The site on this FHA domain-containing protein from Nocardia posed a mixed chemical problem. A binder had to satisfy the backbone hydrogen-bonding groups of exposed strands, cover nonpolar side chains on both strands and helices, and accommodate the acidic and basic residues scattered among them.

Target sequence: MWRGFPVKPTASGVTIGRSETADISVPADSTVSRLHAIIEWVCDCWVIVDNGLSKNGTFVNGERVCGCRRLNTGDIIRMGQSVFVLRDEEPERETTAGLVGAPTANSLTGAQYLVLEALCRPRNAQHPLAFPASNCQIARELSLSIATVKTHMRALFRTFGIEELPPNQKRLRLAEHAVASGVIVESKPVNTGSRAAGTDRWHPTTN

Starting minibinder, 67 residues: SSPYFLYPVPKSPEEAFRKAEELEREGWVFRSVERIELPDGEVLHILRFRKREGGEERVLYLIYLRQ

Predicted complex (target, then binder):
């Protein structure tokens, strides 16, 4: 499931859980409680409520919800192994906020972004000159055949105007152009403000 | 007046790739991406898609998480 669930004000709130009767239902995730949390519109803001409803807790931007917590656009909500993001779909606010929503390099598709992101993953702030990922690594990550990856790579070489370079230079040049053009942008920290001193932080499910 | 949506986040770039292809077949156009680093080192990728219908522009997000 990849489309957003609408969240609208109701008298009873929007329920989230494993139960098929929840307004937002995740029946396949056994780490989510049958009734895990409720989202309510209160005093002109969205609030998520988990006052003992869940077994595994509800976390917003890594901080456990103890009773209730205000929600804002962009907040990341974790319940067991399920992750959700709250977004508005207001085009005007999203498109005029500066670097967020910056244009991608010329007609790049979302599928091509995912291939390009996989290519650039070995390069980061700690290893800015690392070699880009191999076709085999990209294929494994995206569950594609190597032939399919090669087809996408050829399209990317055309899109970035480097098709005529020697084969052993194209991959590195593509990764460099992706960064220089801003298609692969630096990540932003999650919006949690200063780090709280609390002990109830979300951790990967290794327990 | 702005509608709010709770977007489920696929756990794998494989699923995100297939969904991006599906959206694009339906006429959605990729416009931008935001990357957010979580405290545990995971990176959230927020892909913004747009579609023009009847002179009105609609927005949809495809969101995935990577380590």
């Amino acid at each position: 499931m990849w489309r957003g669930f609408p969240v609208k004000p109701t008298a009873s709130g929007v329920t989230i859980g494993r139960s098929e009767t929840a307004d937002i239902s995740v029946p396949a995730d056994s780490t989510v409680s049958r009734l895990h949390a409720i989202i309510e519109w209160v005093c002109d803001c969205w609030v998520i409520v988990d006052n003992g409803l869940s077994k595994n807790g509800t976390f917003v931007n890594g901080e456990r919800v103890c009773g209730c917590r205000r929600l804002n656009t962009g907040d990341i909500i974790r319940m067991g192994q399920s992750v959700f993001v709250l977004r508005d779909e207001e085009p005007e606010r999203e498109t005029t906020a500066g670097l967020v929503g910056a244009p991608t390099a010329n007609s790049l598709t979302g599928a091509q972004y995912l291939v390009l992101e996989a290519l650039c993953r070995p390069r980061n702030a700690q290893h800015p000159l690392a070699f880009p990922a191999s076709n085999c690594q990209i294929a494994r990550e995206l569950s594609l055949s190597i032939a399919t990856v090669k087809t996408h790579m050829r399209a990317l070489f055309r899109t970035f105007g480097i098709e005529e370079l020697p084969p052993n230079q194209k991959r590195l040049r593509l990764a460099e152009h992706a960064v220089a053009s801003g298609v692969i942008v630096e990540s932003k920290p999650v919006n949690t403000g200063s780090r709280a001193a609390g002990t109830d932080r979300w951790h990967p499910t290794t327990n | 007046s702005s509608p709010y949506f709770l977007y489920p986040v696929p756990k794998s770039p494989e699923e995100a790739f297939r969904k991006a292809e599906e959206l694009e077949r339906e006429g959605w156009v990729f416009r931008s991406v935001e990357r957010i680093e979580l405290p545990d080192g995971e990176v959230l990728h927020i892909l913004r898609f747009r579609k023009r219908e009847g002179g009105e522009e609609r927005v949809l997000y495809l969101i995935y998480l990577r380590q």

All structures and binding outcomes here were predicted by computer, not measured. Each step mutated the reference, meaning the best design up to that point, and was compared with it.

## Step 1: F5->D

F5->D, in the binder's first strand, was predicted to be tolerated. The ring had rested against target G4, F5, P6 and E89. Aspartate kept only G4 of these and put a like charge near E89, but the backbone hydrogen bond to target R87 survived, which may explain the small effect. The starting design remained the reference.

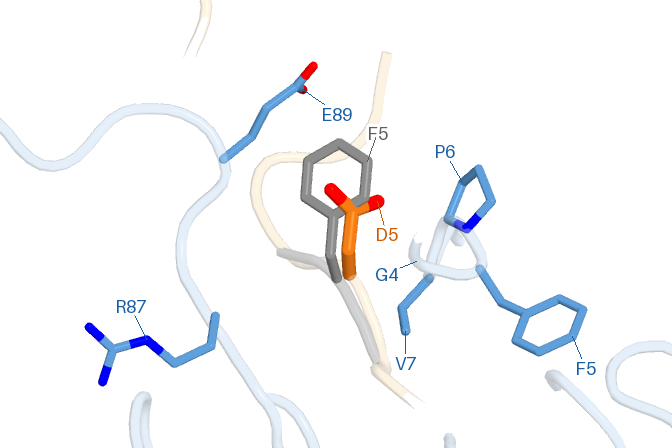
F5->D, with the old side chain in gray, the new one in orange, and target G4, F5, P6, V7, R87 and E89 in blue. Dashes in these pictures mark polar contacts in a single prediction; the description keeps to bonds found in a majority of the models.

## Step 2: F17->S and I36->L

The pair F17->S and I36->L underperformed in silico and was dropped. From the binder's helix, F17 had reached target A111, L114, V115, L142, L144 and H152, whereas serine reached only L142. In the second strand, L36 lost isoleucine's contact with target V190. Uncovering the largely nonpolar patch beneath F17 was the likelier cause, though neither mutation was tested alone.

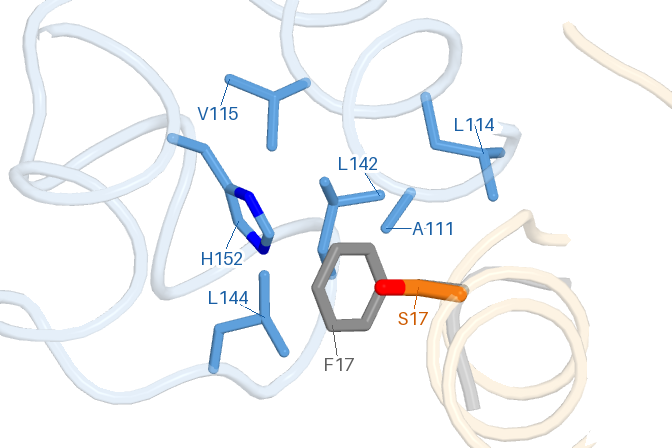
F17->S among target A111, L114, V115, L142, L144 and H152.

## Step 3: F5->K

With F5->K the design was more likely to bind, by the model, and became the reference. Lysine retained the backbone bond to target R87 and contact with target G4 and F5, while giving up P6 and E89. Elsewhere, salt bridges appeared from binder E22 to target R3 and from binder R50 to target E94. These may have contributed, since the lysine's own contacts did not explain the gain.

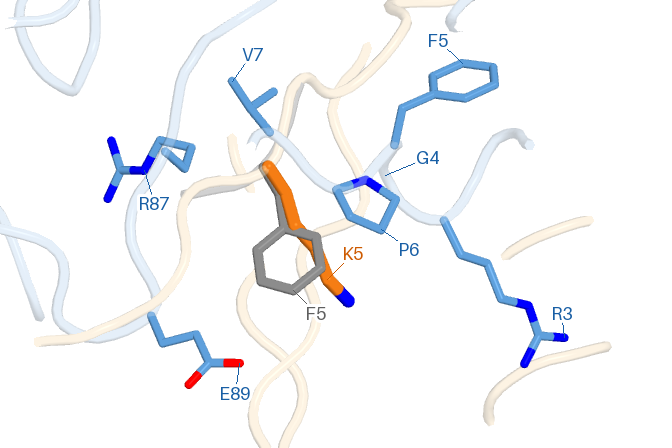
F5->K beside target R3 through V7, R87 and E89.

## Step 4: V33->A

V33->A was computed to be neutral and was not kept. At this second-strand position, alanine still met target Y113, suggesting that valine's extra methyl groups were dispensable. Binder H45 lost its hydrogen bond to the same tyrosine without an evident net cost.

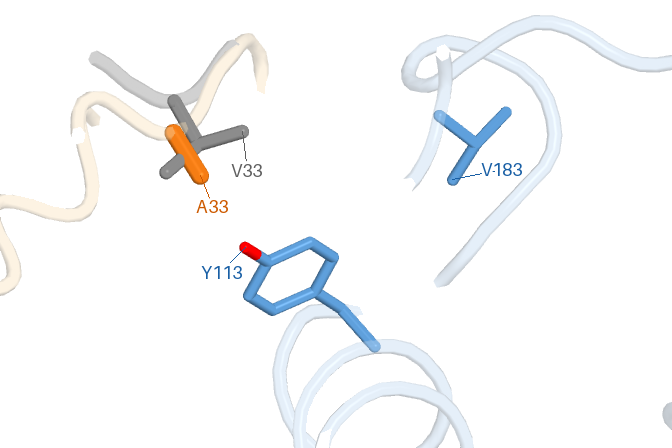
V33->A near target Y113 and V183.

## Step 5: P10->L and E14->A

Together, P10->L and E14->A outperformed the reference in silico, and both were carried forward. Binder P10, in a loop, had made no steady target contact, and leucine only grazed target W2. In the helix, A14 stayed against target L142 but lost glutamate's hydrogen bond to target S143. Binder K11 and E24 gained hydrogen bonds to the target backbone at Q81 and A111, respectively. Removing proline may have freed the loop, or alanine may have better suited a helix facing a leucine, but the effects were not separated.

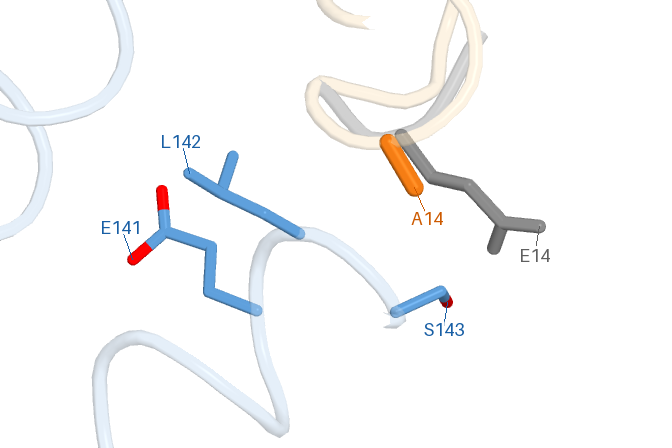
E14->A next to target E141, L142 and S143.

## Step 6: K19->V

By the score, K19->V was level with the reference, which stayed in place. Both side chains leaned on target W2 from the binder's helix, so that contact probably needed only a hydrocarbon surface, which lysine's long stem also provides.

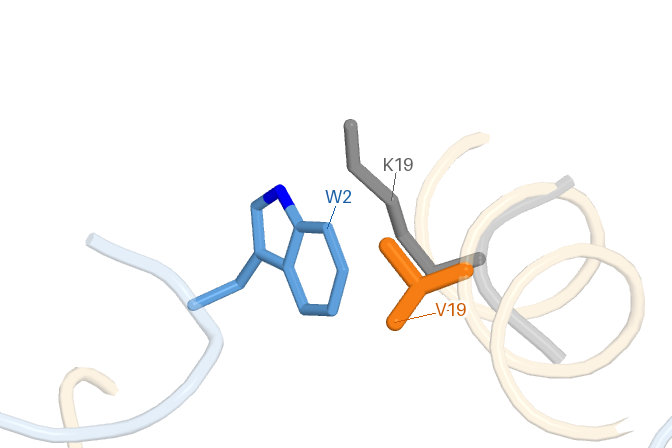
K19->V with target W2.

## Step 7: K5->F and E26->L

Combining K5->F with E26->L made no appreciable computed difference, and neither was retained. In the current reference, binder K5 had a salt bridge to target E89 and a hydrogen bond to the backbone of target R3. Phenylalanine lost both but regained target P6, while L26 in the helix gave up glutamate's salt bridge to R3. Given step 3, a penalty might have been expected, and the contacts did not clearly explain its absence.

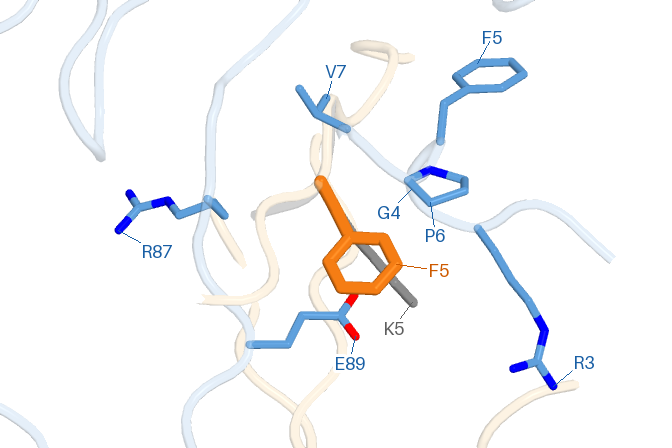
K5->F alongside target R3 through V7, R87 and E89.

## Step 8: Y61->F and R66->H

The fourth-strand mutations Y61->F and R66->H were predicted to be tolerated, without displacing the reference. Binder F61 stayed on target R87. Binder R66 had formed a salt bridge with target E117 while lying near the like-charged target R121. Histidine instead hydrogen-bonded to R121 and touched target E141, and binder R35 took up a bridge to E117, plausibly evening out the exchange.

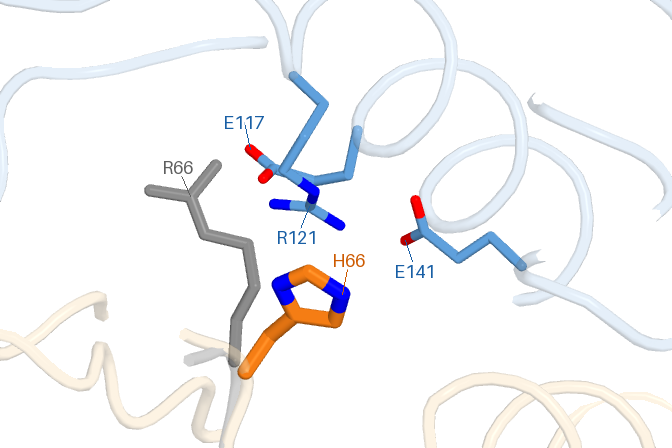
R66->H among target E117, R121 and E141.

## Step 9: Y61->F

On its own, Y61->F also performed about like the reference in silico and was set aside. Either ring lay against target R87, suggesting that the hydroxyl added little.

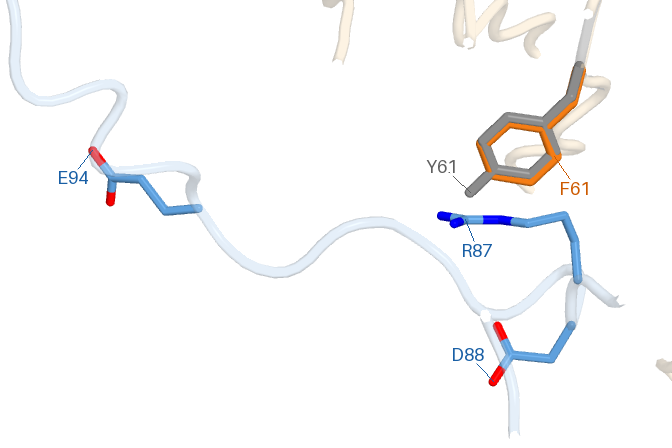
Y61->F near target R87, D88 and E94.

## Step 10: V43->I

V43->I left the design about as likely to bind, by the model, so valine stayed. Both residues merely brushed target S187 from the third strand, and the extra carbon changed no other contacts.

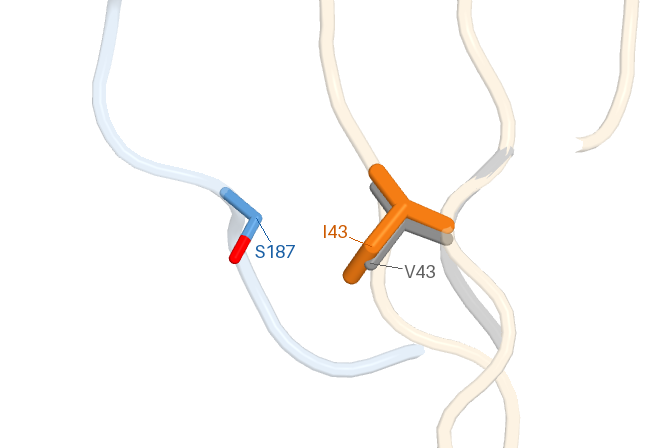
V43->I beside target S187.

## Step 11: P8->Y and V9->F

P8->Y with V9->F was predicted to be severely damaging and was discarded. Binder P8 had nestled among target M1, W2, F5 and F84. Tyrosine kept the latter two, reached target V26 and hydrogen-bonded to target S82. Binder V9 had made a backbone hydrogen bond to target V83 and contacted V83 and F84, but phenylalanine lost all of this and met W2 instead. The bulkier pair probably disrupted the end of the strand pairing, though the blame could not be assigned to either alone.

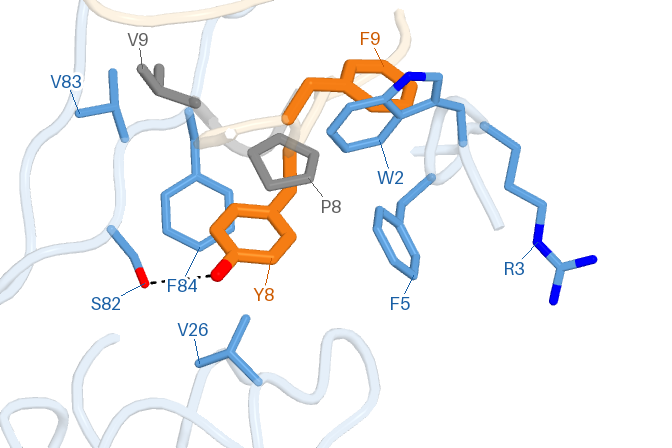
P8->Y and V9->F with target W2, R3, F5, V26, S82, V83 and F84.

## Step 12: L6->K

L6->K was far inferior by the score and was rejected. Leucine, in the first strand, had bonded to the backbone of target F5 and tucked its side chain against target I24, F84 and L86. With lysine the binder shifted, leaving this residue against target V26, and the backbone bonds from binder P3 to target E89 and binder Y4 to target V7 disappeared. The likely reason was the cost of burying a charge in a hydrophobic cluster.

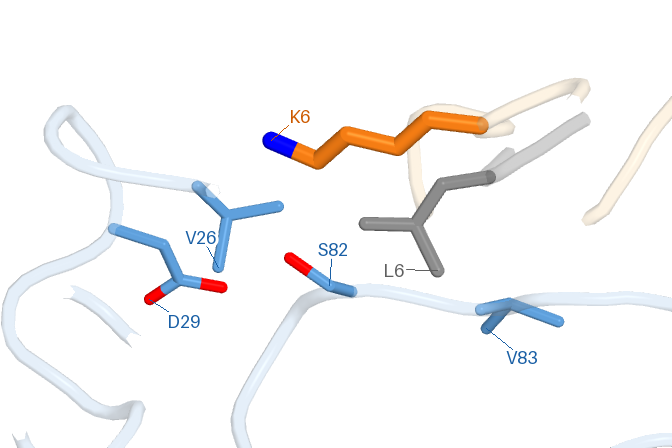
L6->K, with the old binder laid onto the new pose, near target V26, D29, S82 and V83.

## Step 13: R31->W

The model rated R31->W as neutral, and the reference stood. Arginine at this second-strand position had no lasting target contact, and tryptophan only skimmed target E92, so the large ring apparently found little to cover.

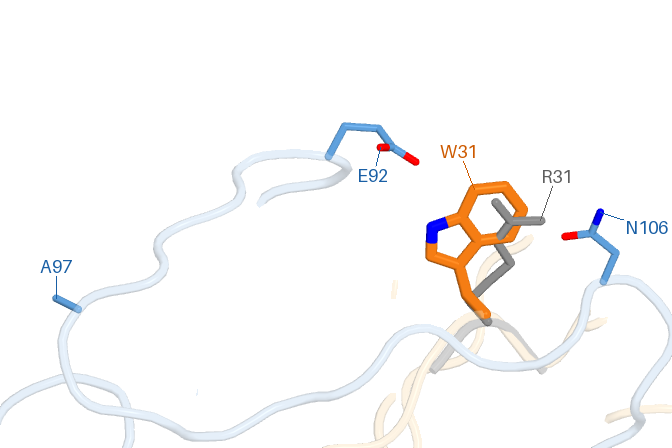
R31->W with target E92, A97 and N106.

## Step 14: K5->E and H45->T

K5->E plus H45->T roughly matched the reference in silico and was not adopted. Binder E5 kept the backbone bond to target R87, but the salt bridge to target E89 became a meeting of like charges. In the third strand, T45 lost histidine's hydrogen bond to target Y113 and scarcely reached target E117. A new salt bridge from binder R35 to E117 may have compensated, or the lost interactions may have mattered little.

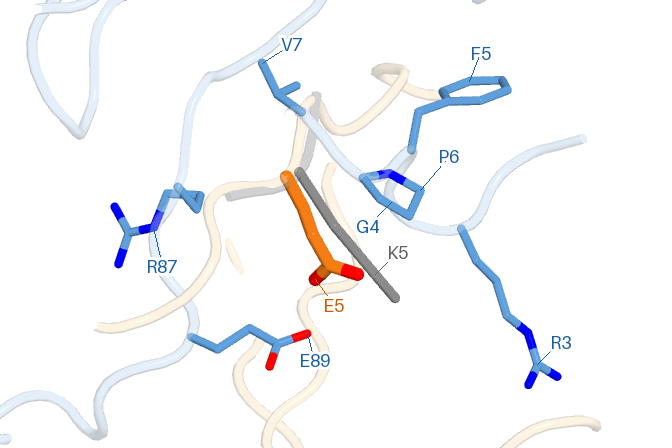
K5->E next to target R3 through V7, R87 and E89.

## Step 15: V29->R and H45->T

Pairing V29->R with H45->T was computed to be neither favorable nor unfavorable, leaving the reference unchanged. Binder V29, in the second strand, had lacked a steady target partner, and arginine made only glancing contact with target N106. Binder T45 again lost the hydrogen bond to target Y113, while binder R35 again bridged to target E117.

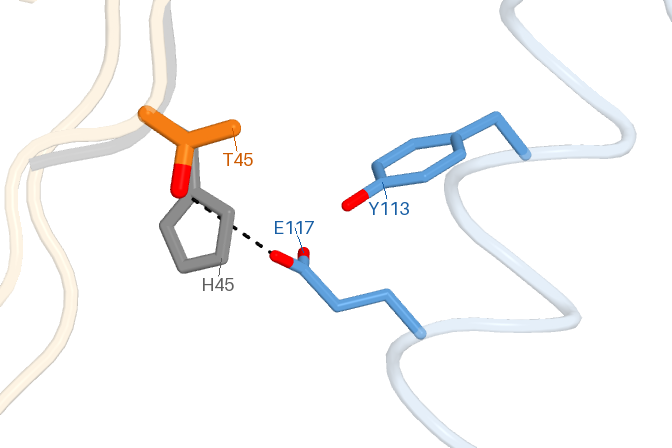
H45->T beside target Y113 and E117.

## The resulting design and its lessons

The best design came from step 5 and carried F5->K, P10->L and E14->A. It was far more likely to bind than the start, by the model, and its interface was predicted with confidence.

Final sequence: SSPYKLYPVLKSPAEAFRKAEELEREGWVFRSVERIELPDGEVLHILRFRKREGGEERVLYLIYLRQ

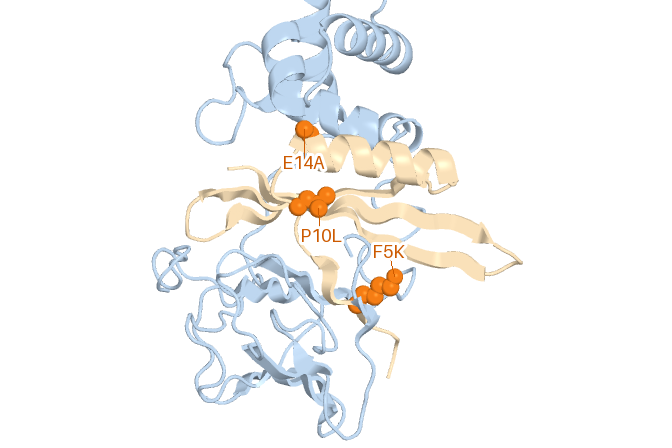
The final complex, with the target in pale blue, the binder in pale orange, and side chains that differ from the start as orange spheres.

The predictions favored a binder whose residues 3 to 9 paired through the backbone with target F5 and V7 on one side and V83, V85, R87 and E89 on the other. Within that stretch they preferred a hydrophobic side chain at position 6, facing target I24, F84 and L86, and compact residues at 8 and 9. On the binder's helix they favored a large nonpolar residue at 17, although the evidence for 8, 9 and 17 came from paired mutations.

Lysine was advantageous at binder position 5, but aromatic and acidic residues were tolerated in the combinations tried, so positive charge did not appear essential. Leucine at 10 and alanine at 14 were favored as a pair, while the substitutions at 19, 26, 29, 31, 33, 43, 45, 61 and 66 changed little. By these predictions, the things to avoid were a charge at 6, bulky aromatics at both 8 and 9, and probably a small polar residue at 17.